User: The target is an ANTAR domain-containing protein from Actinomycetes.

Target sequence: MSQQTIRQQARRTAREMADKRRSERAERERRVIELAEQVMVAIGERDAAVSETEKRAGEALRDLTVAEGLSLGEAVEWCGESLTLREARRLRQLDVTDRPSGPVGTAGGGAGA

Starting antibody Fv, numbered sequentially along each chain: VH: QVQLQQSDAELVKPGASVKISCKASGYNFTERFMHWVKQKPEQGLEWIGYIFPLYDKTKYNEKFKGKATLTADKSSSTAYMQLNSLTSEDSAVYFCKMGRIGYWGQGTTLTVSS VL: DIVMTQSQKFMSTSLGNRVSVTCKASQNVDDDVAWFQQKPGQSPKTLIYSASTRQSGVPDRFTGSGSGTDFTLTINNVQSEDLAEYFCQQHYSSPQTFGGGTKLEIK

Here is the predicted structure of the unmutated complex.
Amino acid sequence: MSQQTIRQQARRTAREMADKRRSERAERERRVIELAEQVMVAIGERDAAVSETEKRAGEALRDLTVAEGLSLGEAVEWCGESLTLREARRLRQLDVTDRPSGPVGTAGGGAGA
Amino acid sequence: QVQLQQSDAELVKPGASVKISCKASGYNFTERFMHWVKQKPEQGLEWIGYIFPLYDKTKYNEKFKGKATLTADKSSSTAYMQLNSLTSEDSAVYFCKMGRIGYWGQGTTLTVSS
Amino acid sequence: DIVMTQSQKFMSTSLGNRVSVTCKASQNVDDDVAWFQQKPGQSPKTLIYSASTRQSGVPDRFTGSGSGTDFTLTINNVQSEDLAEYFCQQHYSSPQTFGGGTKLEIK
Repeated sequence: MSQQTIRQQARRTAREMADKRRSERAERERRVIELAEQVMVAIGERDAAVSETEKRAGEALRDLTVAEGLSLGEAVEWCGESLTLREARRLRQLDVTDRPSGPVGTAGGGAGA
Repeated sequence: QVQLQQSDAELVKPGASVKISCKASGYNFTERFMHWVKQKPEQGLEWIGYIFPLYDKTKYNEKFKGKATLTADKSSSTAYMQLNSLTSEDSAVYFCKMGRIGYWGQGTTLTVSS
Repeated sequence: DIVMTQSQKFMSTSLGNRVSVTCKASQNVDDDVAWFQQKPGQSPKTLIYSASTRQSGVPDRFTGSGSGTDFTLTINNVQSEDLAEYFCQQHYSSPQTFGGGTKLEIK
């Protein structure tokens, strides 16, 4: 067996191992990205749920203070001791892009019962 | 149509008591807050308190505790305010109102005169 | 109690003019301020709530502005039917309190 043949086989083996390592690294990288995406999706879902429930609380506080004519302090008293005035202020000030328009032409008469 | 119809004007002597009524129609009386407001000439408006008729739950401005008593008769959809131990300082127009942006009664004039 | 101060008890103007009624709270009330109009012999009527939101049916020449402690009701193009007394009210804390009122006169 010639020295040239030994060198050619050694180069093929080295190239094949390098290609295998590259493929294995790429596969691990893809899996890590997939797991990172799953983490970020779960966090996004949690944040969306918190945002939605807090908006509902703010809308209810606005109904108490606008439609029913309570002060914010009076509304907080109805909610119990666990709700602070500071938290009520925060909740009521959340994004209101889906806030219902006021009662139309009924001077705040609320929904017809 | 929402309407709040208050009782007629009253002329009473000092030391007496009076009961002002506010009859509600056109909405669910028991499930809405009813507020009471006092207006004196040159002294403006004062919030007396509210009643939530479903539970007979009240809140008073501290200034009016002992002076005013708020009640409701759910069967007649009528809110009441009783004023006790009347003095000339109680002479005013009294309003009931539903909510902040809701409806006001027409007012009841109380005159306390010896 | 939060004191609502309307420093001008009387204001006089001419038809078509612009007037501003001011109201100052003794402490922060956020935007929890309403404005009422009371014509002689009538019950008060809500004009503005939440500092700047106009009640349905109120002409757009009435505007509210401010937050915190300083609030303004502006009446543009004053009309004869605007002869009334104007009150601010805070609904941030209990007891709810009103300003002393501002009587608008039309020359």

Reply: Every structure and effect described here comes from computational prediction of the interface, not from measurement.

User: Would VH Phe52→Leu / VL Ser93→Phe be expected to raise or lower binding?

Reply: Neither; predicted binding is about the same, so the starting design remains the parent sequence. VH Leu52 rests against target Trp78 as phenylalanine did. VL Phe93 reaches target Leu85, where serine only grazed target Ser71, but the added contact brings no evident gain.

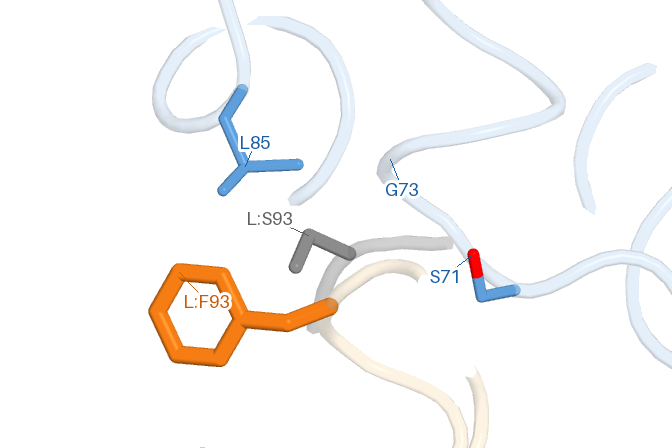
VL Ser93→Phe is shown with the old side chain gray, the new one orange, and target Ser71, Gly73 and Leu85 blue. These views use one predicted model apiece and draw its polar contacts as dashes; the text goes by what most predictions agree on, which may be fewer bonds.

User: True or false: VH Phe33→Tyr / VH Tyr55→Glu / VH Arg100→Gln / VL Ser94→Met would favor binding.

Reply: False; predicted binding is far worse. In the parent, both VH rings touch target Trp78, VH Arg100 hydrogen-bonds to the target Thr65 backbone, and VL Ser94 bonds to target Glu74. The candidate cannot be placed reliably, so the responsible swap is unclear.

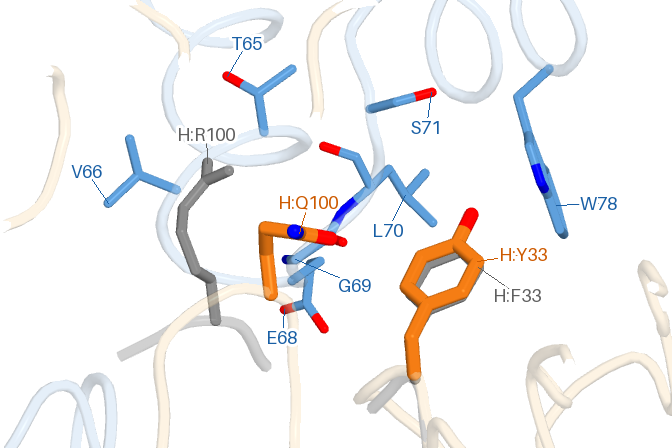
VH Arg100→Gln / VH Phe33→Tyr is overlaid beside target Thr65, Glu68, Leu70 and Trp78.

User: Characterize the effect of VH Arg32→Val / VH Phe33→Gly / VH Gly102→Glu / VL Tyr49→Phe.

Reply: Strongly unfavorable in the prediction, with no dependable pose. VH Arg32 in CDR-H1 forms a salt bridge with target Glu68, while VH Phe33 lies against target Leu70 and Trp78. Losing that charge and ring plausibly hurts, though the other swaps may contribute.

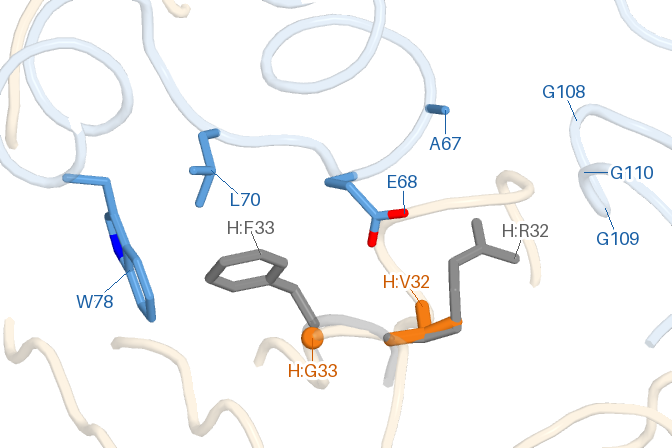
VH Arg32→Val / VH Phe33→Gly is overlaid beside target Ala67, Glu68, Leu70 and Trp78.

User: Verdict on VH Tyr50→Lys / VH Lys57→Thr / VL Tyr92→Thr / VL Ser94→Leu?

Reply: Predicted to be highly detrimental. VH Tyr50 covers target Leu70, Glu74 and Trp78, and VL Tyr92 leans on target Leu85 and Arg89. The new arrangement is uncertain, but removing both rings may strip packing from two separate patches.

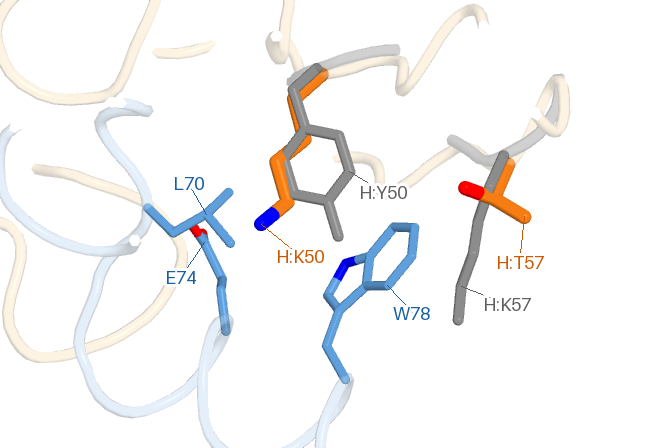
VH Tyr50→Lys / VH Lys57→Thr is overlaid beside target Leu70, Glu74 and Trp78.

User: Is the VH Phe33→Leu / VL Ser56→Lys candidate worth pursuing?

Reply: No, it is expected to bind far worse, and its placement is unresolved. VL Ser56 only brushes target Pro103, so suspicion falls on VH position 33, where leucine may not replace a flat ring against target Leu70 and Trp78.

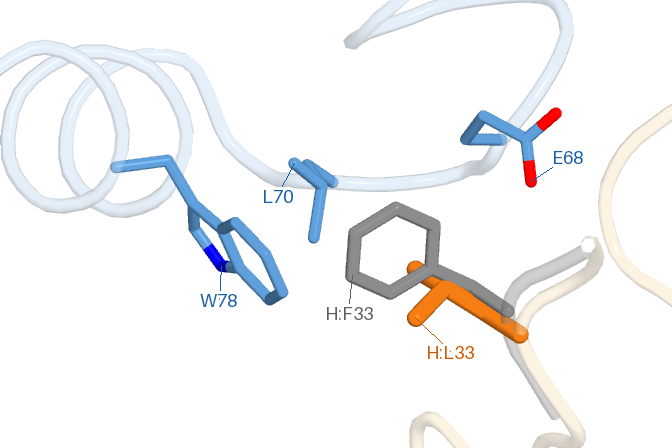
VH Phe33→Leu appears with target Glu68, Leu70 and Trp78.

User: Could you say whether VH Ile101→Pro / VL Gln96→Tyr is favorable?

Reply: It is unfavorable; modelled binding falls. VH Ile101 contacts target Val66 and Pro103, while VL Gln96 hydrogen-bonds to target Glu74 and the Gly69 backbone. A bulky tyrosine might disrupt those bonds, but there is no trustworthy pose to check.

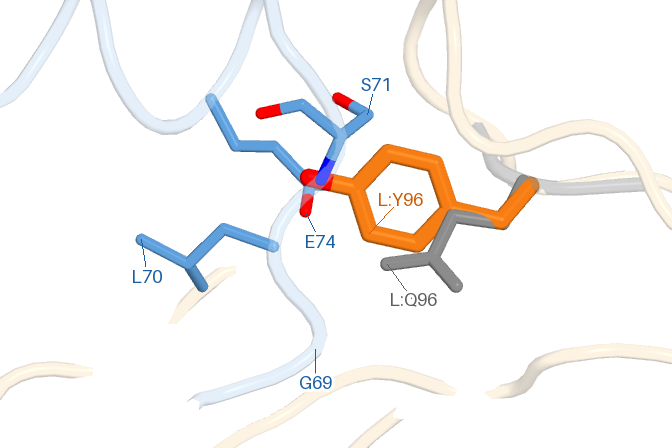
VL Gln96→Tyr is overlaid beside target Gly69, Leu70, Ser71 and Glu74.

User: Would VH Met98→Glu / VH Arg100→Lys raise or lower binding?

Reply: Lower it, according to the prediction. VH Met98 had no steady contact, whereas glutamate puts a negative charge near target Glu68. VH Lys100 still touches target Gly69 but lacks arginine's bond to the target Thr65 backbone. Repulsion, the missing bond or both could explain the drop.

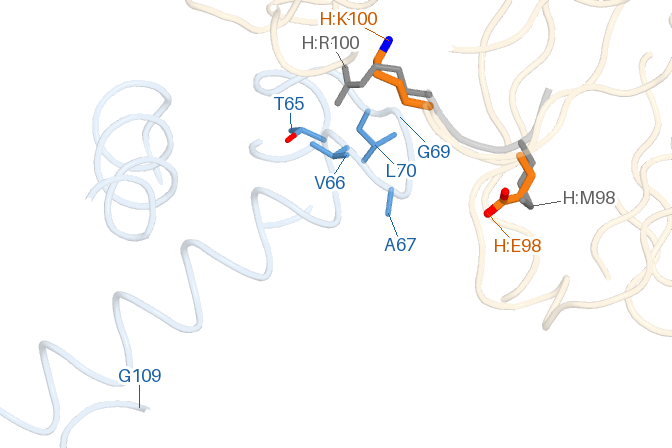
VH Arg100→Lys / VH Met98→Glu appears with target Thr65, Val66, Ala67 and Gly69.

User: True or false: VH Arg100→Thr / VL Asp32→Tyr would favor binding.

Reply: True; predicted binding improves, and this becomes the parent sequence. VH Thr100 in CDR-H3 keeps the bond to target Thr65 and replaces packing on target Gly69 with packing and a backbone bond at target Val66.

VL Tyr32 in CDR-L1 trades a salt bridge to target Arg92 for a hydrogen bond, laying its ring against target Thr65, Leu72 and Arg92. VL Asp31 takes over the salt bridge. The gain may come from adding packing while keeping the charge pairing, though neither swap is isolated.

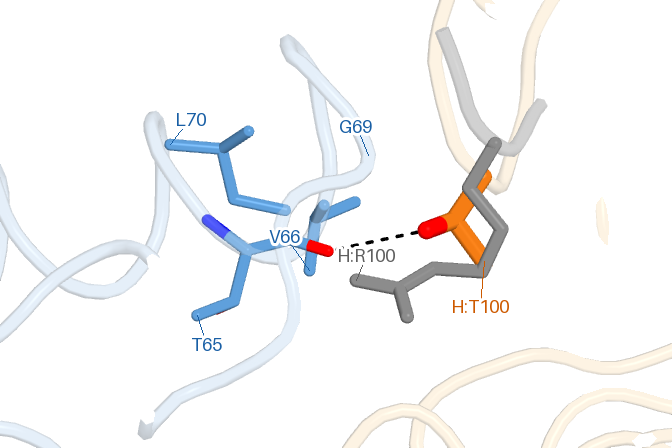
VH Arg100→Thr appears with target Thr65, Val66, Gly69 and Leu70.

User: Characterize the effect of VH Tyr50→Ser / VH Gly99→Pro / VH Thr100→Pro / VL Tyr32→Phe.

Reply: Very unfavorable: computed binding drops sharply, and no clear pose emerges. Consecutive prolines could distort CDR-H3 where it bonds to target Thr65 and Val66. The candidate also loses the VH ring against target Trp78 and the VL hydroxyl near target Arg92.

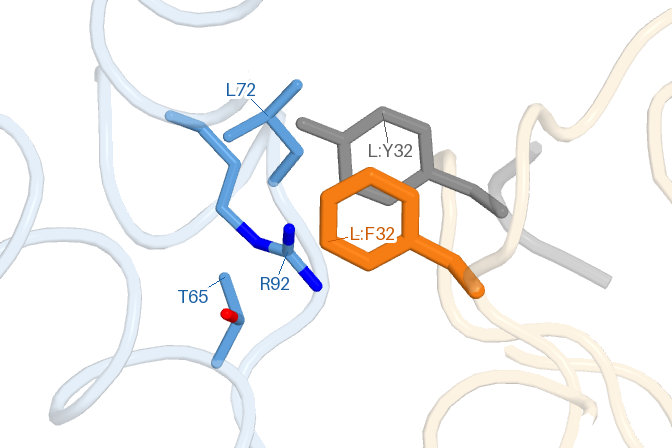
VL Tyr32→Phe appears with target Thr65, Leu72 and Arg92.

User: Verdict on VH Arg32→Ser / VH Phe33→Glu?

Reply: Severely detrimental to predicted binding. Both parent residues engage target Glu68. The new geometry is uncertain, but removing that glutamate's positive partner and replacing the neighboring ring with an acid probably turns attraction into repulsion.

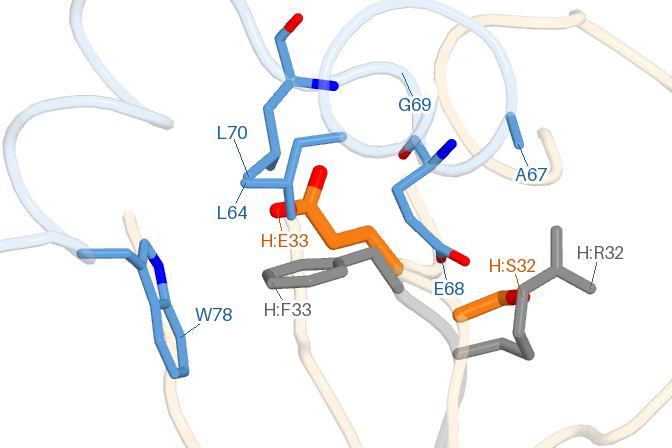
VH Phe33→Glu / VH Arg32→Ser is overlaid beside target Ala67, Glu68, Leu70 and Trp78.

User: Is VH Arg32→Pro / VL Asp31→Leu worth pursuing?

Reply: No, expected binding is much weaker, without a settled pose. The parent residues form salt bridges with target Glu68 and Arg92, respectively. Neither replacement is charged, which likely explains much of the loss.

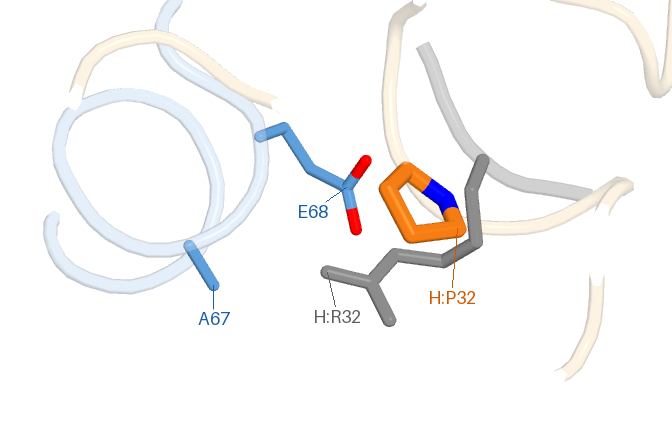
VH Arg32→Pro is overlaid beside target Ala67 and Glu68.

User: Is VH Arg32→Gly / VH Tyr50→His / VL Asp30→Arg / VL Tyr92→Phe a favorable change?

Reply: No, it is predicted to be far worse. VL Asp30 pairs with target Arg89, which an arginine could repel, and VH Gly32 offers target Glu68 no charge. With the candidate's position in doubt, these remain inferences from the parent.

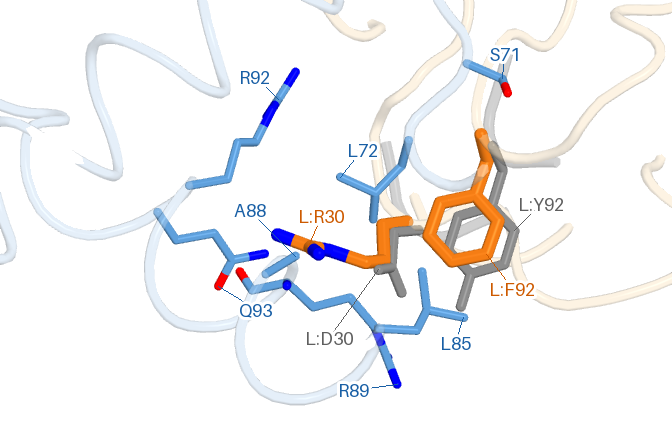
VL Tyr92→Phe / VL Asp30→Arg is overlaid beside target Leu72, Leu85, Arg89 and Arg92.

User: Would VH Phe33→Arg / VL His91→Ser raise or lower binding?

Reply: Lower it greatly, the prediction suggests, leaving no reliable pose. Arginine may suit the nonpolar patch at target Leu70 and Trp78 poorly, even with target Glu68 nearby. Serine may also be too short to reproduce the bonds from VL His91 to the target Thr65 and Leu70 backbones.

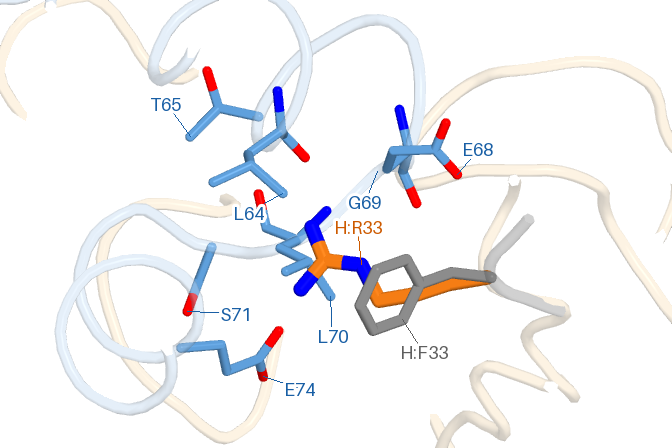
VH Phe33→Arg is overlaid beside target Glu68, Gly69, Leu70 and Glu74.

User: True or false: VH Phe52→Met / VH Thr100→Arg / VH Ile101→Leu / VL His91→Tyr would favor binding.

Reply: True; modelled binding improves, and all four swaps enter the parent sequence. The restored VH Arg100 keeps threonine's bonds to target Thr65 and Val66 and adds bonds to the target Gly69 and Leu70 backbones. Its long side chain, rich in hydrogen-bond donors, plausibly suits the carbonyls where this helix ends.

VH Met52 and Leu101 preserve packing on target Trp78 and Val66, respectively. VL Tyr91 loses histidine's bonds to target Thr65 and Leu70 but retains its packing and the backbone bond to target Leu72. No single swap can take the credit.

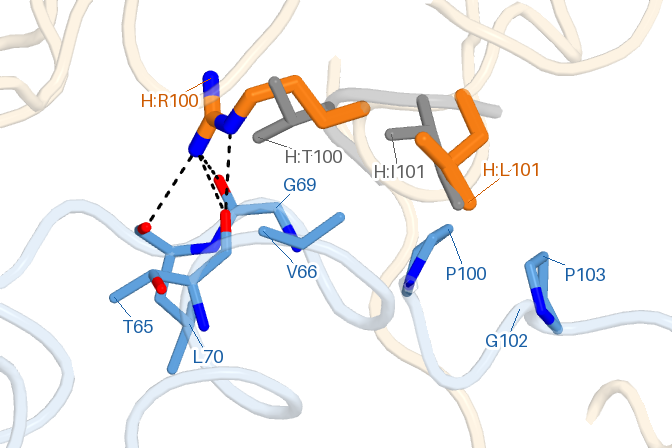
VH Thr100→Arg / VH Ile101→Leu is overlaid beside target Thr65, Val66, Gly69 and Leu70.

User: Characterize the effect of VH Tyr103→Ala / VL Tyr92→Phe.

Reply: Neutral: predicted binding is about the same, and the parent stays. VH position 103 makes no steady contact either way. VL Phe92 keeps the backbone bonds to target Leu72 and Gly73 and the packing on target Leu72, Leu85 and Arg89, suggesting that the hydroxyl is dispensable.

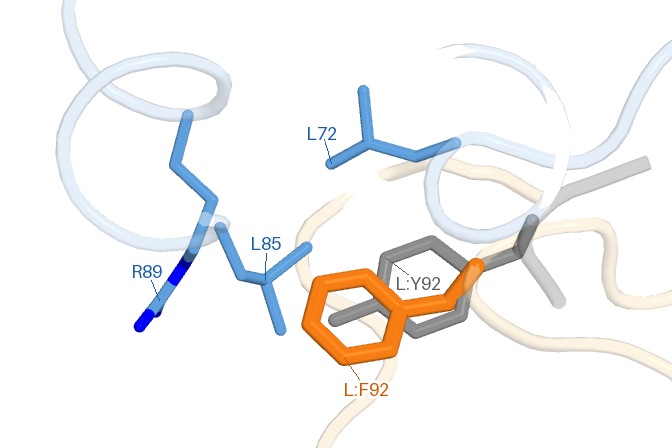
VL Tyr92→Phe appears with target Leu72, Leu85 and Arg89.

User: Verdict on VH Glu31→Lys / VH Met52→Phe / VH Leu101→Pro / VL Tyr32→Asp?

Reply: Detrimental to computed binding. VH Lys31 only skims target Glu68, and the other VH swaps keep their packing partners. VL Asp32 regains its salt bridge with target Arg92, but the ring's packing disappears, as do the links from VL Asp31 and Ser50 to that arginine. That exchange seems the likeliest cause.

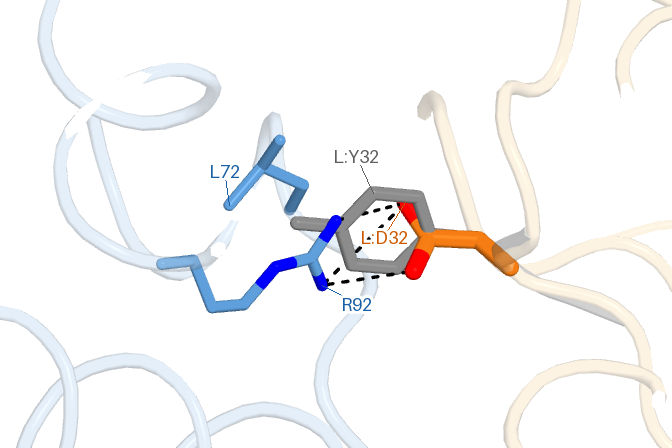
VL Tyr32→Asp is overlaid beside target Leu72 and Arg92.

User: Is VH Arg32→Phe / VL Tyr32→Asp worth pursuing?

Reply: No, it is predicted to bind far worse. VH Phe32 touches target Glu68, Gly102 and Pro103 but loses the salt bridge to target Glu68 and the bond to the target Ala67 backbone. VL Asp32 makes the same exchange around target Arg92 as before, so the steeper fall suggests that VH Arg32 matters.

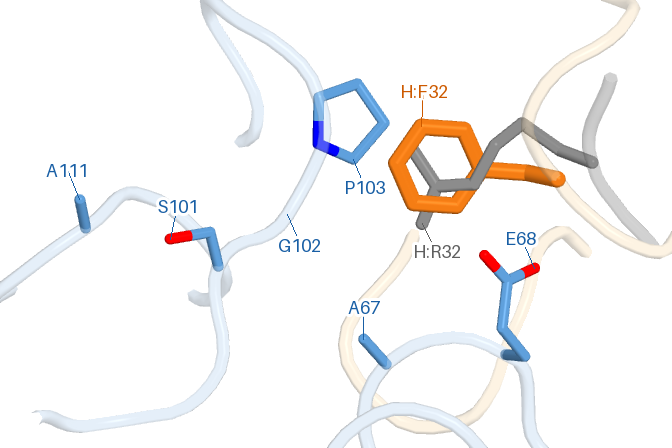
VH Arg32→Phe appears with target Ala67, Glu68, Gly102 and Pro103.

User: Which design comes out best, and what does this target want?

Reply: The best carries VH Phe52→Met / VH Ile101→Leu / VL Asp32→Tyr / VL His91→Tyr. Its predicted binding is far better than the starting design's, with moderate confidence in the modelled interface.

Final sequence: VH: QVQLQQSDAELVKPGASVKISCKASGYNFTERFMHWVKQKPEQGLEWIGYIMPLYDKTKYNEKFKGKATLTADKSSSTAYMQLNSLTSEDSAVYFCKMGRLGYWGQGTTLTVSS VL: DIVMTQSQKFMSTSLGNRVSVTCKASQNVDDYVAWFQQKPGQSPKTLIYSASTRQSGVPDRFTGSGSGTDFTLTINNVQSEDLAEYFCQQYYSSPQTFGGGTKLEIK

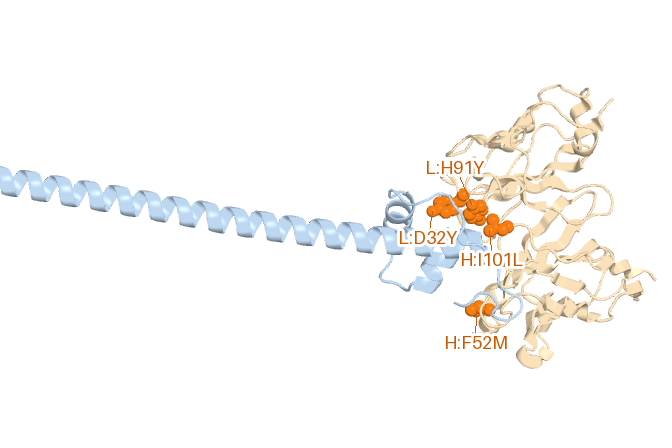
The final complex shows the target in pale blue and the binder in pale orange, with side chains that differ from the start as orange spheres.

The predictions favor matched charges: VH Arg32 against target Glu68, VH Lys59 against target Glu77, and VL Asp30 and Asp31 against target Arg89 and Arg92. They also favor aromatic packing, with VH Phe33 and Tyr50 on target Leu70 and Trp78, VL Tyr32 on target Leu72 and Arg92, and tyrosine or phenylalanine at VL position 92.

The target backbone from Thr65 to Gly73 calls for hydrogen-bond partners, including VH Arg100, VL Gln96 and the main chain of VL positions 91 and 92. VH positions 52 and 101 appear to accept more than one hydrophobic side chain.

Because the swaps always come in groups, individual roles are inferred. Even so, the predictions argue against replacing VH Arg32, Phe33 or Tyr50, returning VL Tyr32 to aspartate, putting proline in CDR-H3, or placing like charges beside target Glu68 or Arg89.